# A helical minibinder against a DUF3081 protein

The surface covered by this binder ran along a helix near the target's N terminus and continued over neighbouring strands and loops, rich in aromatic side chains. The target was a DUF3081 domain-containing protein from an uncultured Endozoicomonas species, and the sequence used may be just one domain of it. The binder, a 91-residue miniprotein, met it mainly with its first and third helices. All structures and binding effects described here were computed, and none was measured.

Target sequence: MEQHIDLHKCHYAFATILSDGEKTDRGYCLNGVWAESLDDGYTVRLFDGVSELLIFFHNKYELNSPDTATAEKFMASVCRIAERTSPKTKE

Starting binder: SSRAERQKRFLELLSEVLNKTEKVFEYAEQIEAARAAGDTALIAELKAEINELAAEMGELFKEQMELFANPREVYRRRWQALQRFVKKVNQ

A model of the two together, with the target as the first chain:
């Protein structure tokens, strides 16, 4: 799988989930995507039931998913959340 | 300014910090190569570049930390982790 992830969008999604999402036992959740920091307090984790994206402080990442199609679905969900921080007035 | 505008500005500042962070790690890798080559002048130049980037990021984080509450602590801790890394590089 090609690993061309837009980390800026992933940070946007993380911030949006923490701001607009619902608190759960495991971080915050918005549109089926969960967001939390790990025990170190600074590694960003975005996940659903099958995939996760870890974003380290040095702007590297790890995407764990069972296959490419599942990873693509997960990343599409993350990107849709990131786009919610854009103005809603576009029709 | 609105919450959406503050969040957008928060993420714009974060994008600048992320770009500079990438340069810090690139230069840190170059320091390791310069150490293997015994090039002490290059090491000093690269450390100076890293310290300038860290100072620039510190100013960006001051503004960023005033703007948005929810992800703020996670990104403050990411900055602190980077500061510890820079300190180690200077040792």

Each round made substitutions in the best design so far and was judged against it. Substitutions always refer to the binder.

## Round 1: N70R

N70R was predicted to be harmless. In the binder's third helix, N70 rested against target L18 and hydrogen-bonded to its backbone. Arginine kept both interactions and reached on to target Y28, while binder L82 lost touch with target F57. The longer side chain apparently did the same job without a net benefit, and the starting design stayed in place.

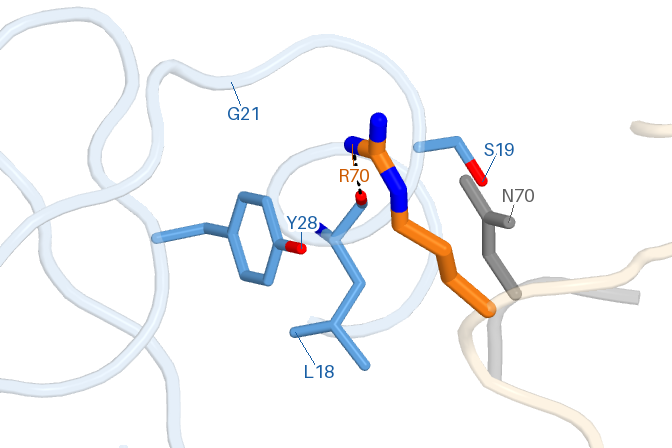
N70R beside target L18, S19, G21 and Y28, with the old side chain in gray, the new one in orange and target residues in blue, as in all the close-ups. Each close-up shows one of several predicted models, with close polar atoms joined by dashes; the description keeps to bonds found in a majority of the models.

## Round 2: L14F

The prediction for L14F was very harmful. Leucine and phenylalanine both lay against target H11 from the binder's first helix, but in the variant, binder L82 and F85 came away from target F57. The rigid ring may have been too bulky here, disturbing the fit of the third helix. Leucine was retained.

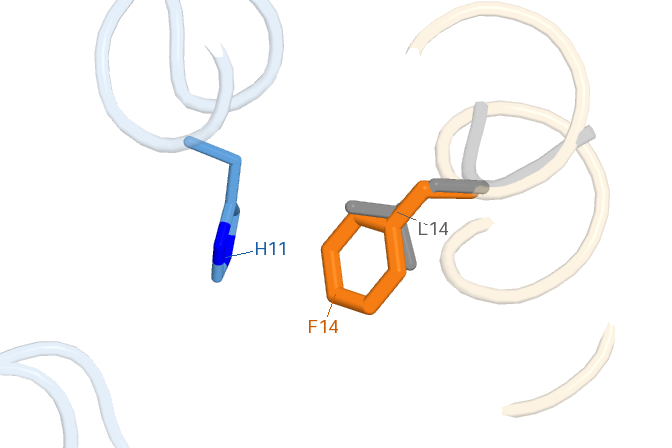
L14F shown with target H11.

## Round 3: V74Y

V74Y was also predicted to do great harm. From the third helix, valine sat among target F14, S37 and Y42. Tyrosine gave up Y42 for target L18 and V44, and the whole binder shifted. Some contacts formed elsewhere, but the hydrogen bonds from binder S15 to target H8 and from binder Y75 to target H11 broke. The site probably could not take a large ring without displacing the binder, and the substitution was dropped.

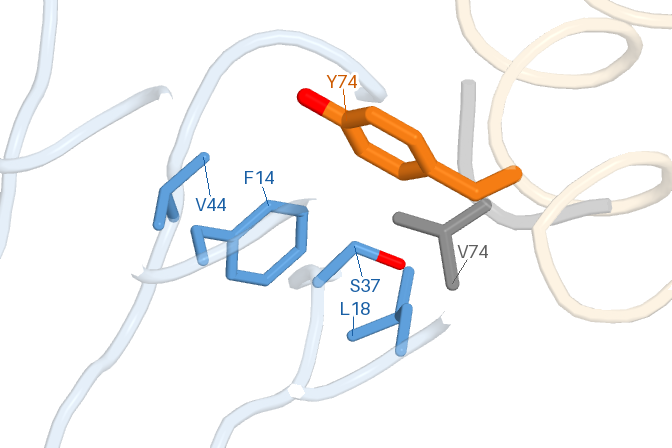
V74Y with target F14, L18, S37 and V44, the old binder laid onto the new pose.

## Round 4: F25H/V74P

Together, F25H/V74P were predicted to be very harmful. Histidine in the first helix still met target F57 and H58, and proline kept valine's partners while adding target V44. Nearby, however, binder N70 let go of target L18, and binder P71 of target A15. Proline lacks the amide hydrogen that a helix needs and may have distorted this stretch, though the histidine could share the blame. Neither was kept.

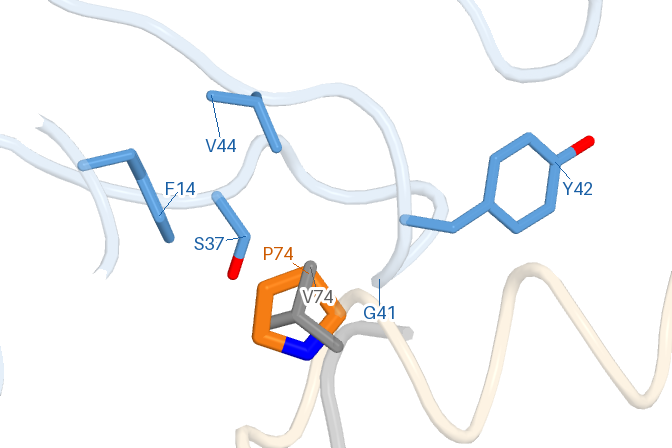
V74P among target F14, S37, G41, Y42 and V44.

## Round 5: R77P/R84G

R77P/R84G came out as severely harmful in the prediction. Binder R77 had lain against the target loop at G41 and Y42, whereas R84 only grazed Y42. The variant could not be placed reliably on the target and was discarded. Proline and glycine both tend to destabilize helices, so damage to the third helix was a plausible cause.

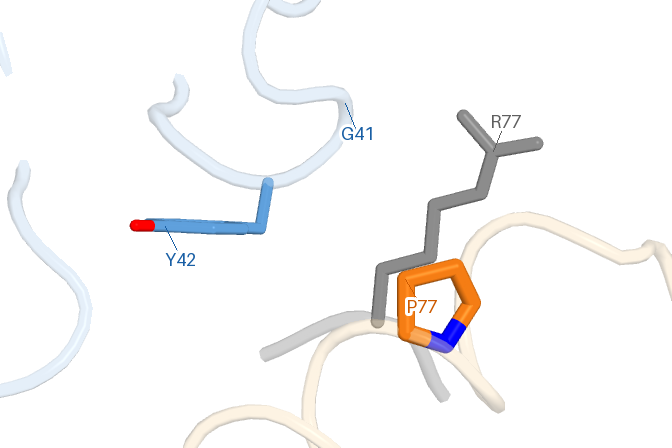
R77P near target G41 and Y42, the variant laid onto the earlier design's pose.

## Round 6: F25W/L82N

A large harmful effect was predicted for F25W/L82N. Binder F25 and L82 had approached target F57 from different helices, with F25 also touching target H58. No dependable binding arrangement emerged after one was enlarged and the other made polar. Either crowding or loss of nonpolar cover for F57 could have been responsible, and the pair was set aside.

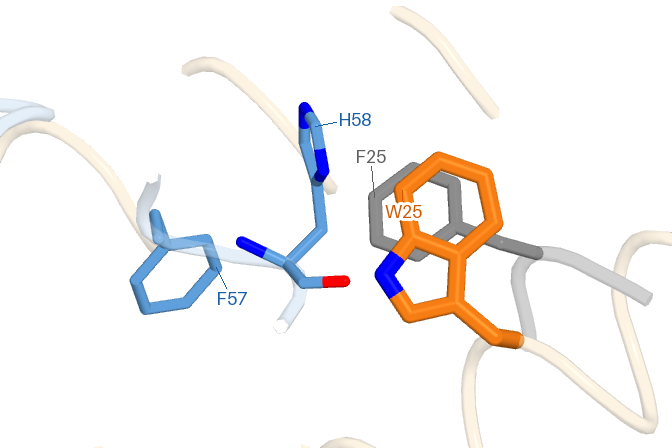
F25W beside target F57 and H58.

## Round 7: R3F/L18S

R3F/L18S was likewise predicted to be very harmful. In the first helix, R3 had formed a salt bridge with target D20, and binder L18 had covered target H8 and H11. Phenylalanine could offer no charge and serine little nonpolar surface. The variant's position on the target became uncertain, with no way to tell which change mattered more, and it went no further.

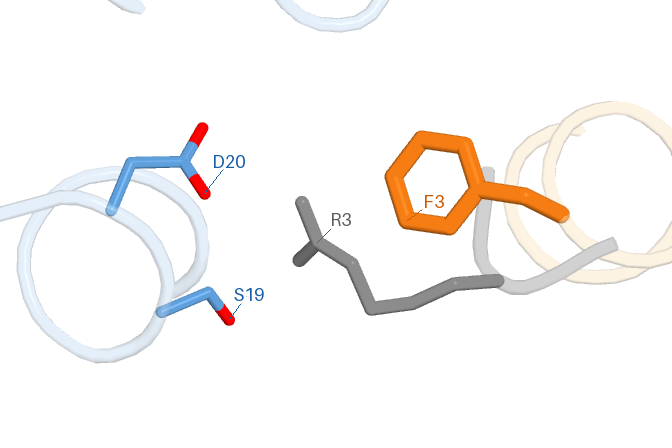
R3F near target S19 and D20, the variant laid onto the earlier design's pose.

## Round 8: N70T/P71I

The pair N70T/P71I was predicted to be harmful. Threonine still touched target L18 but lacked the hydrogen bond to its backbone, while isoleucine kept proline's contacts with target A15 and L18. Binder Q7 reached target T85, but binder L82 and F85 left target F57. The missing bond may have mattered, as may the removal of a proline well suited to the start of a helix. The starting design remained the best design so far.

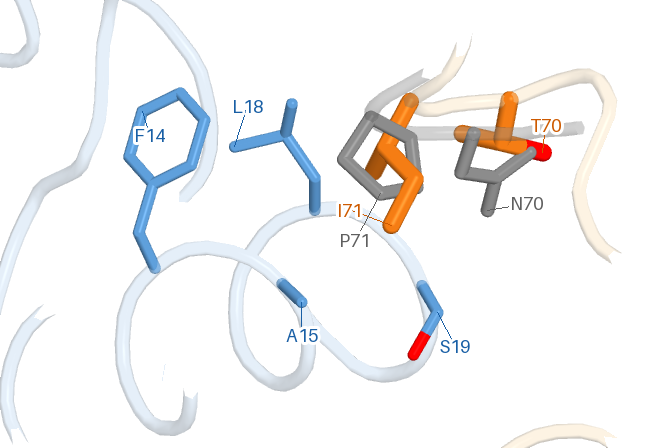
N70T/P71I with target F14, A15, L18 and S19.

## Round 9: T21S

By prediction, T21S did serious harm. Threonine in the first helix had touched target H58, and with serine the complex no longer had a trustworthy arrangement. The missing methyl group may have supported local packing, but that contact hardly explained so large an effect. Threonine stayed.

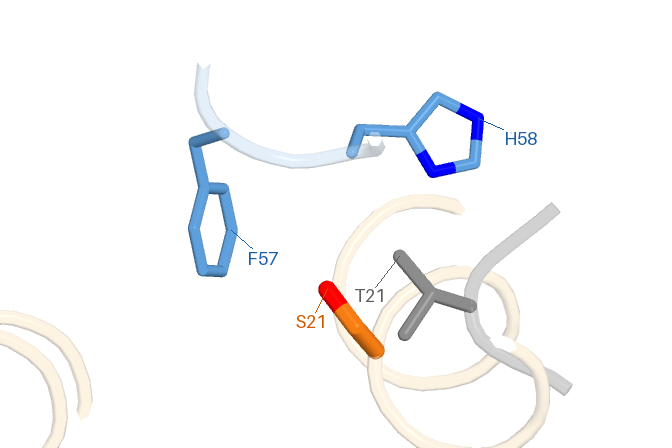
T21S beside target F57 and H58.

## Round 10: F68L

F68L was predicted to be helpful. In the loop before the third helix, phenylalanine had leaned on target S19, which leucine scarcely reached. The gains appeared in the first helix: binder L11 met target T85, and binder S15 settled against target Y12 and hydrogen-bonded to it. Removing bulk from the loop may have let that helix seat better. This became the best design so far.

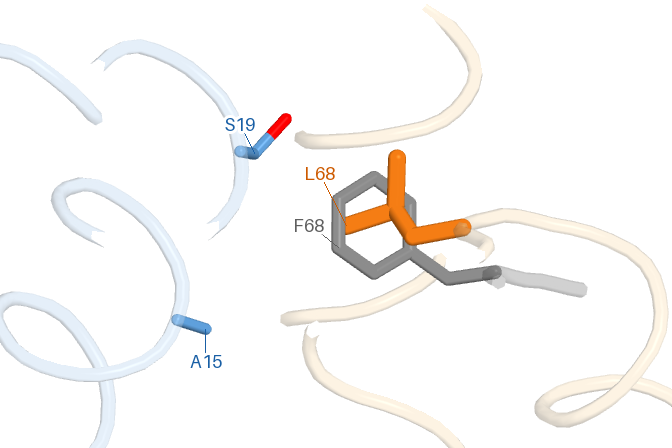
F68L with target A15 and S19.

## Round 11: R77Q

On the new background, R77Q was predicted to be highly harmful. Arginine had lain along target G41 and Y42, and the glutamine variant found no convincing placement. Glutamine suits helices, so lost length or positive charge seemed the likelier cause. The acidic target D40 was close by, although no salt bridge to it was seen. The change was not adopted.

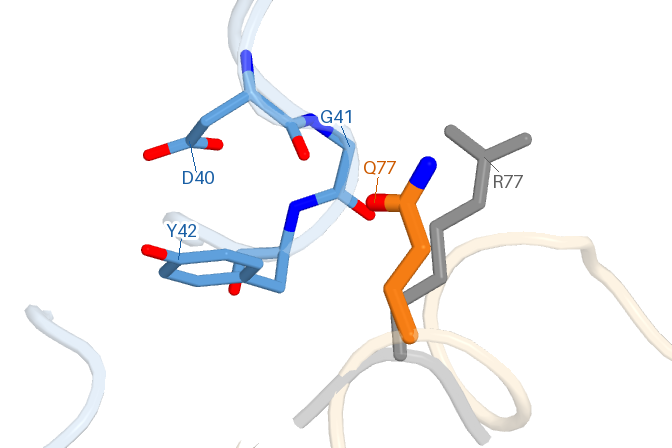
R77Q near target D40, G41 and Y42, the variant laid onto the earlier design's pose.

## Round 12: Q7L/R77K

The combination Q7L/R77K was predicted to be helpful. In the first helix, Q7 had hydrogen-bonded to target T16. Leucine traded that bond for a nest formed by target A15, T16, S19 and T85, whose small side chains leave room for a nonpolar partner. Lysine kept arginine's contacts with target G41 and Y42, along with its charge. Hydrogen bonds also appeared from binder E22 to target H8 and from binder N70 to target Y28. The leucine made the more visible change, but neither substitution was tested alone. Both joined F68L in the best design so far.

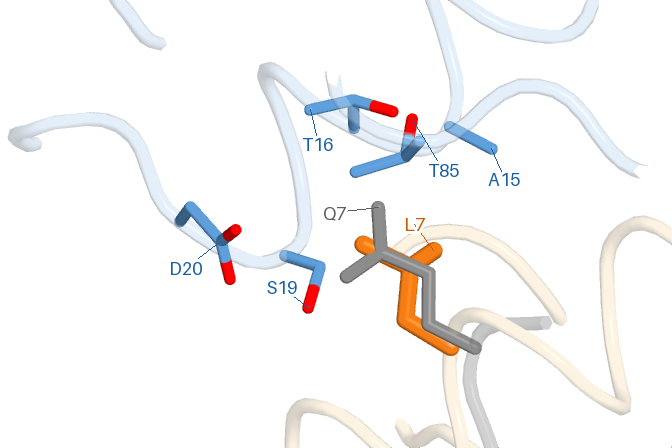
Q7L among target A15, T16, S19, D20 and T85.

## Round 13: F10L

For F10L, the predicted effect was strongly harmful. Phenylalanine in the first helix had reached target A15, whereas leucine made no lasting contact with the target. Binder L7 also slipped from target T16 and S19, and binder R3 lost its hydrogen bond to the S19 backbone. New bonds from binder S15 and N19 to target H8 did not compensate. The ring probably helped hold this end of the helix in position, and it was retained.

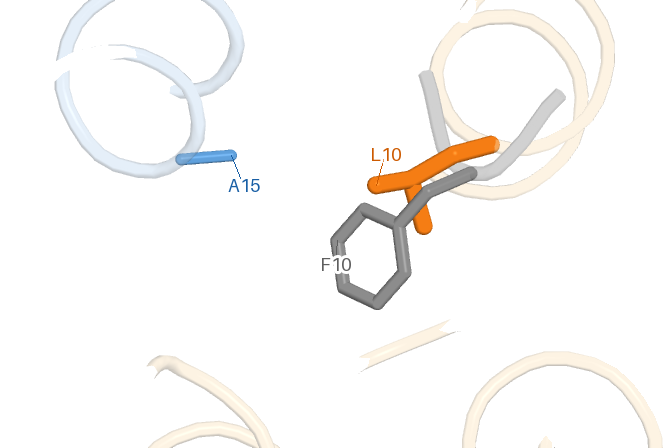
F10L shown with target A15.

## Round 14: R78M

R78M was predicted to be harmless. From the third helix, arginine had hydrogen-bonded to the backbone of target Y42, I55 and F56. Methionine could not do so, but it stayed against Y42 and added target V44. A few contacts elsewhere lapsed, including the bond from binder N70 to target Y28. Nonpolar packing may have offset the lost polar interactions, which carry a cost in shedding water. With no clear gain, arginine stayed.

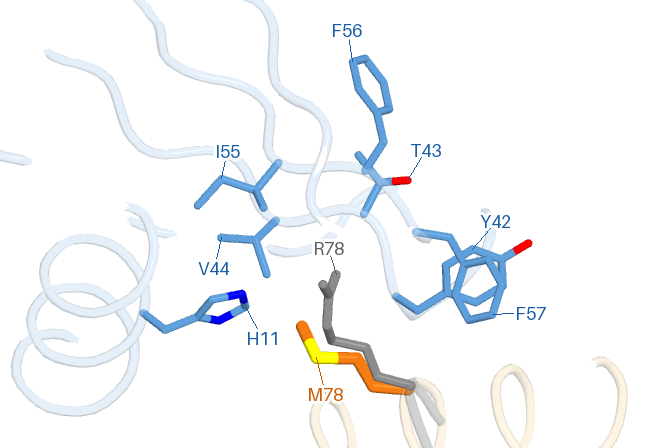
R78M with target H11, Y42, T43, V44, I55, F56 and F57.

## Round 15: L18F/F25H

Major harm was predicted for L18F/F25H. Phenylalanine at binder position 18 kept target H8 and H11 and extended to target L7 and N59. Histidine hydrogen-bonded to target H58 but left F57. Meanwhile, the bonds from binder S15 to target Y12 and from binder E22 to target H8 disappeared, as did binder L11's contact with target P87. The added contacts seemed to come at the expense of the first helix's overall fit, and neither substitution was carried forward.

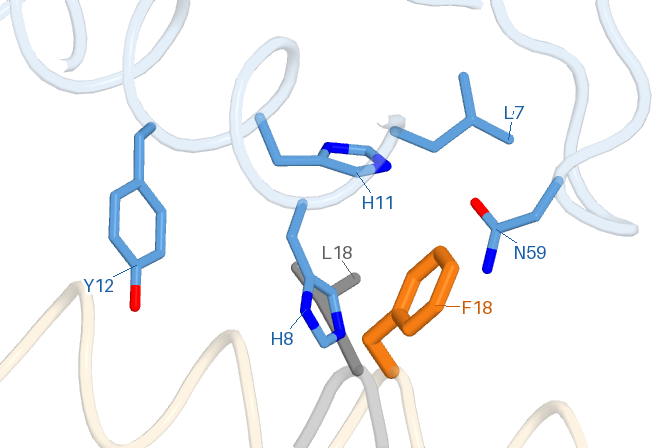
L18F among target L7, H8, H11, Y12 and N59.

## Round 16: L18I/A81V

L18I/A81V was predicted to be very harmful as well. Binder L18 had covered target H8 and H11, and A81 in the third helix had sat against target Y42 and F57. The variant lacked a reliable binding mode and was abandoned. Both new side chains branch close to the backbone, which is less comfortable in a helix, and valine may also have crowded the target's rings. Their separate effects were unknown.

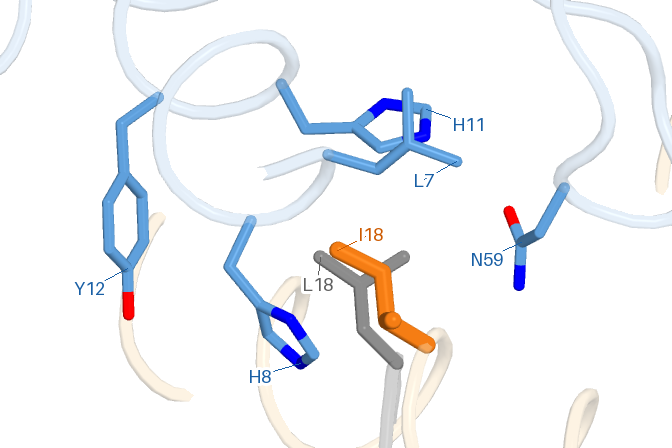
L18I with target L7, H8, H11, Y12 and N59.

## Round 17: L7R/N70K

The prediction for L7R/N70K was harmful. Arginine formed a salt bridge with target D20 and still touched T16, but gave up leucine's contacts with target A15, S19 and T85. Lysine lay against target L18 and Y28 without asparagine's hydrogen bonds to them. The exposed salt bridge apparently did not repay these combined losses, so leucine and asparagine stayed.

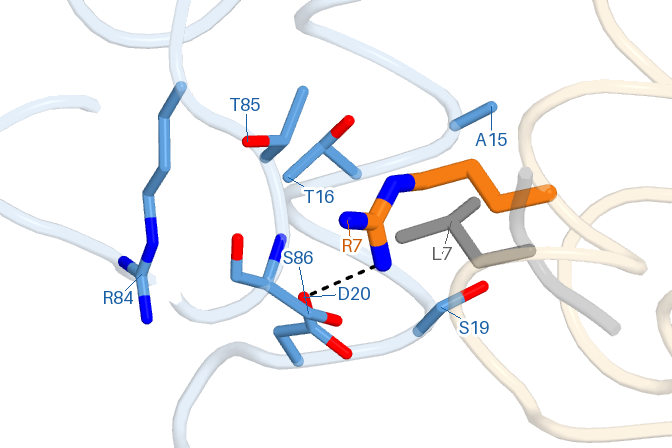
L7R with target A15, T16, S19, D20, R84, T85 and S86.

## Round 18: F25Y

F25Y was predicted to be harmless. Tyrosine remained against target H58 and exchanged phenylalanine's packing with target F57 for a hydrogen bond to that residue's backbone. Binder R3 lost its bond to the backbone of target S19. A ring of similar size seemed to serve about equally well, and phenylalanine was kept.

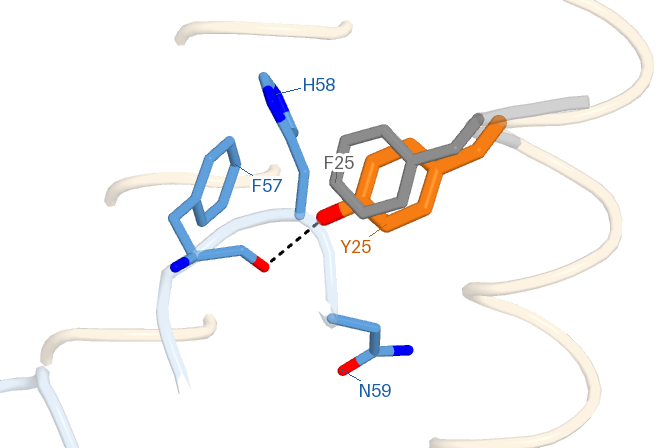
F25Y beside target F57, H58 and N59.

## The resulting design

The best design overall came from round 12 and carried Q7L/F68L/R77K. It was predicted to be a large improvement on the start, with a confidently modelled interface.

Final binder: SSRAERLKRFLELLSEVLNKTEKVFEYAEQIEAARAAGDTALIAELKAEINELAAEMGELFKEQMELLANPREVYRKRWQALQRFVKKVNQ

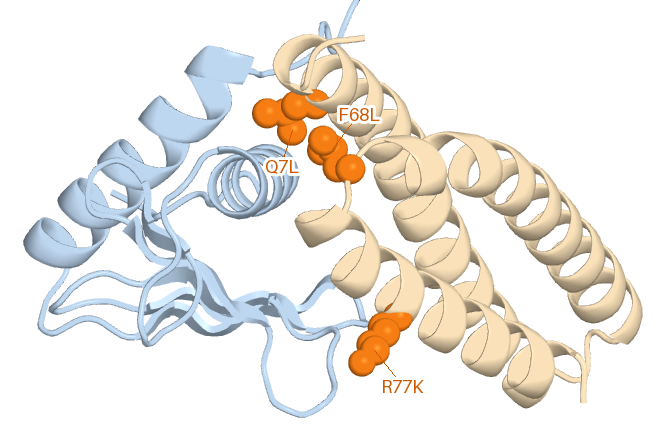
The whole final complex, with the target in pale blue, the binder in pale orange and side chains that differ from the start as orange spheres.

## What this target wants from a binder

Along the target's N-terminal helix, the predictions favored closely fitting nonpolar side chains: leucine at binder position 7 against target A15, T16, S19 and T85, phenylalanine at 10 over target A15, and leucines at 14 and 18 beside target H11. Hydrogen bonds from binder S15, E22, N70 and Y75 accompanied this packing, and arginine could stand in at 70. At loop position 68, leucine was preferred to phenylalanine.

Across the target's strands and loops, they favored a compact valine at binder position 74 and a long, positively charged side chain at 77 beside target G41 and Y42. Position 78 accepted either arginine or methionine. Around target F57 and H58, the favored design had phenylalanine at 25, where tyrosine also served, together with A81, L82 and F85. Threonine was preferred to serine at 21, for reasons that remained unclear.

The clearest things to avoid, according to the predictions, were large rings at binder positions 14 and 74, smaller side chains at 10 and 21, and glutamine at 77. New prolines or glycine in the third helix, and replacements for binder L18, also fared badly, though only ever in combination with other changes. Extra contacts at one position were a poor guide whenever the rest of the binder lost its fit.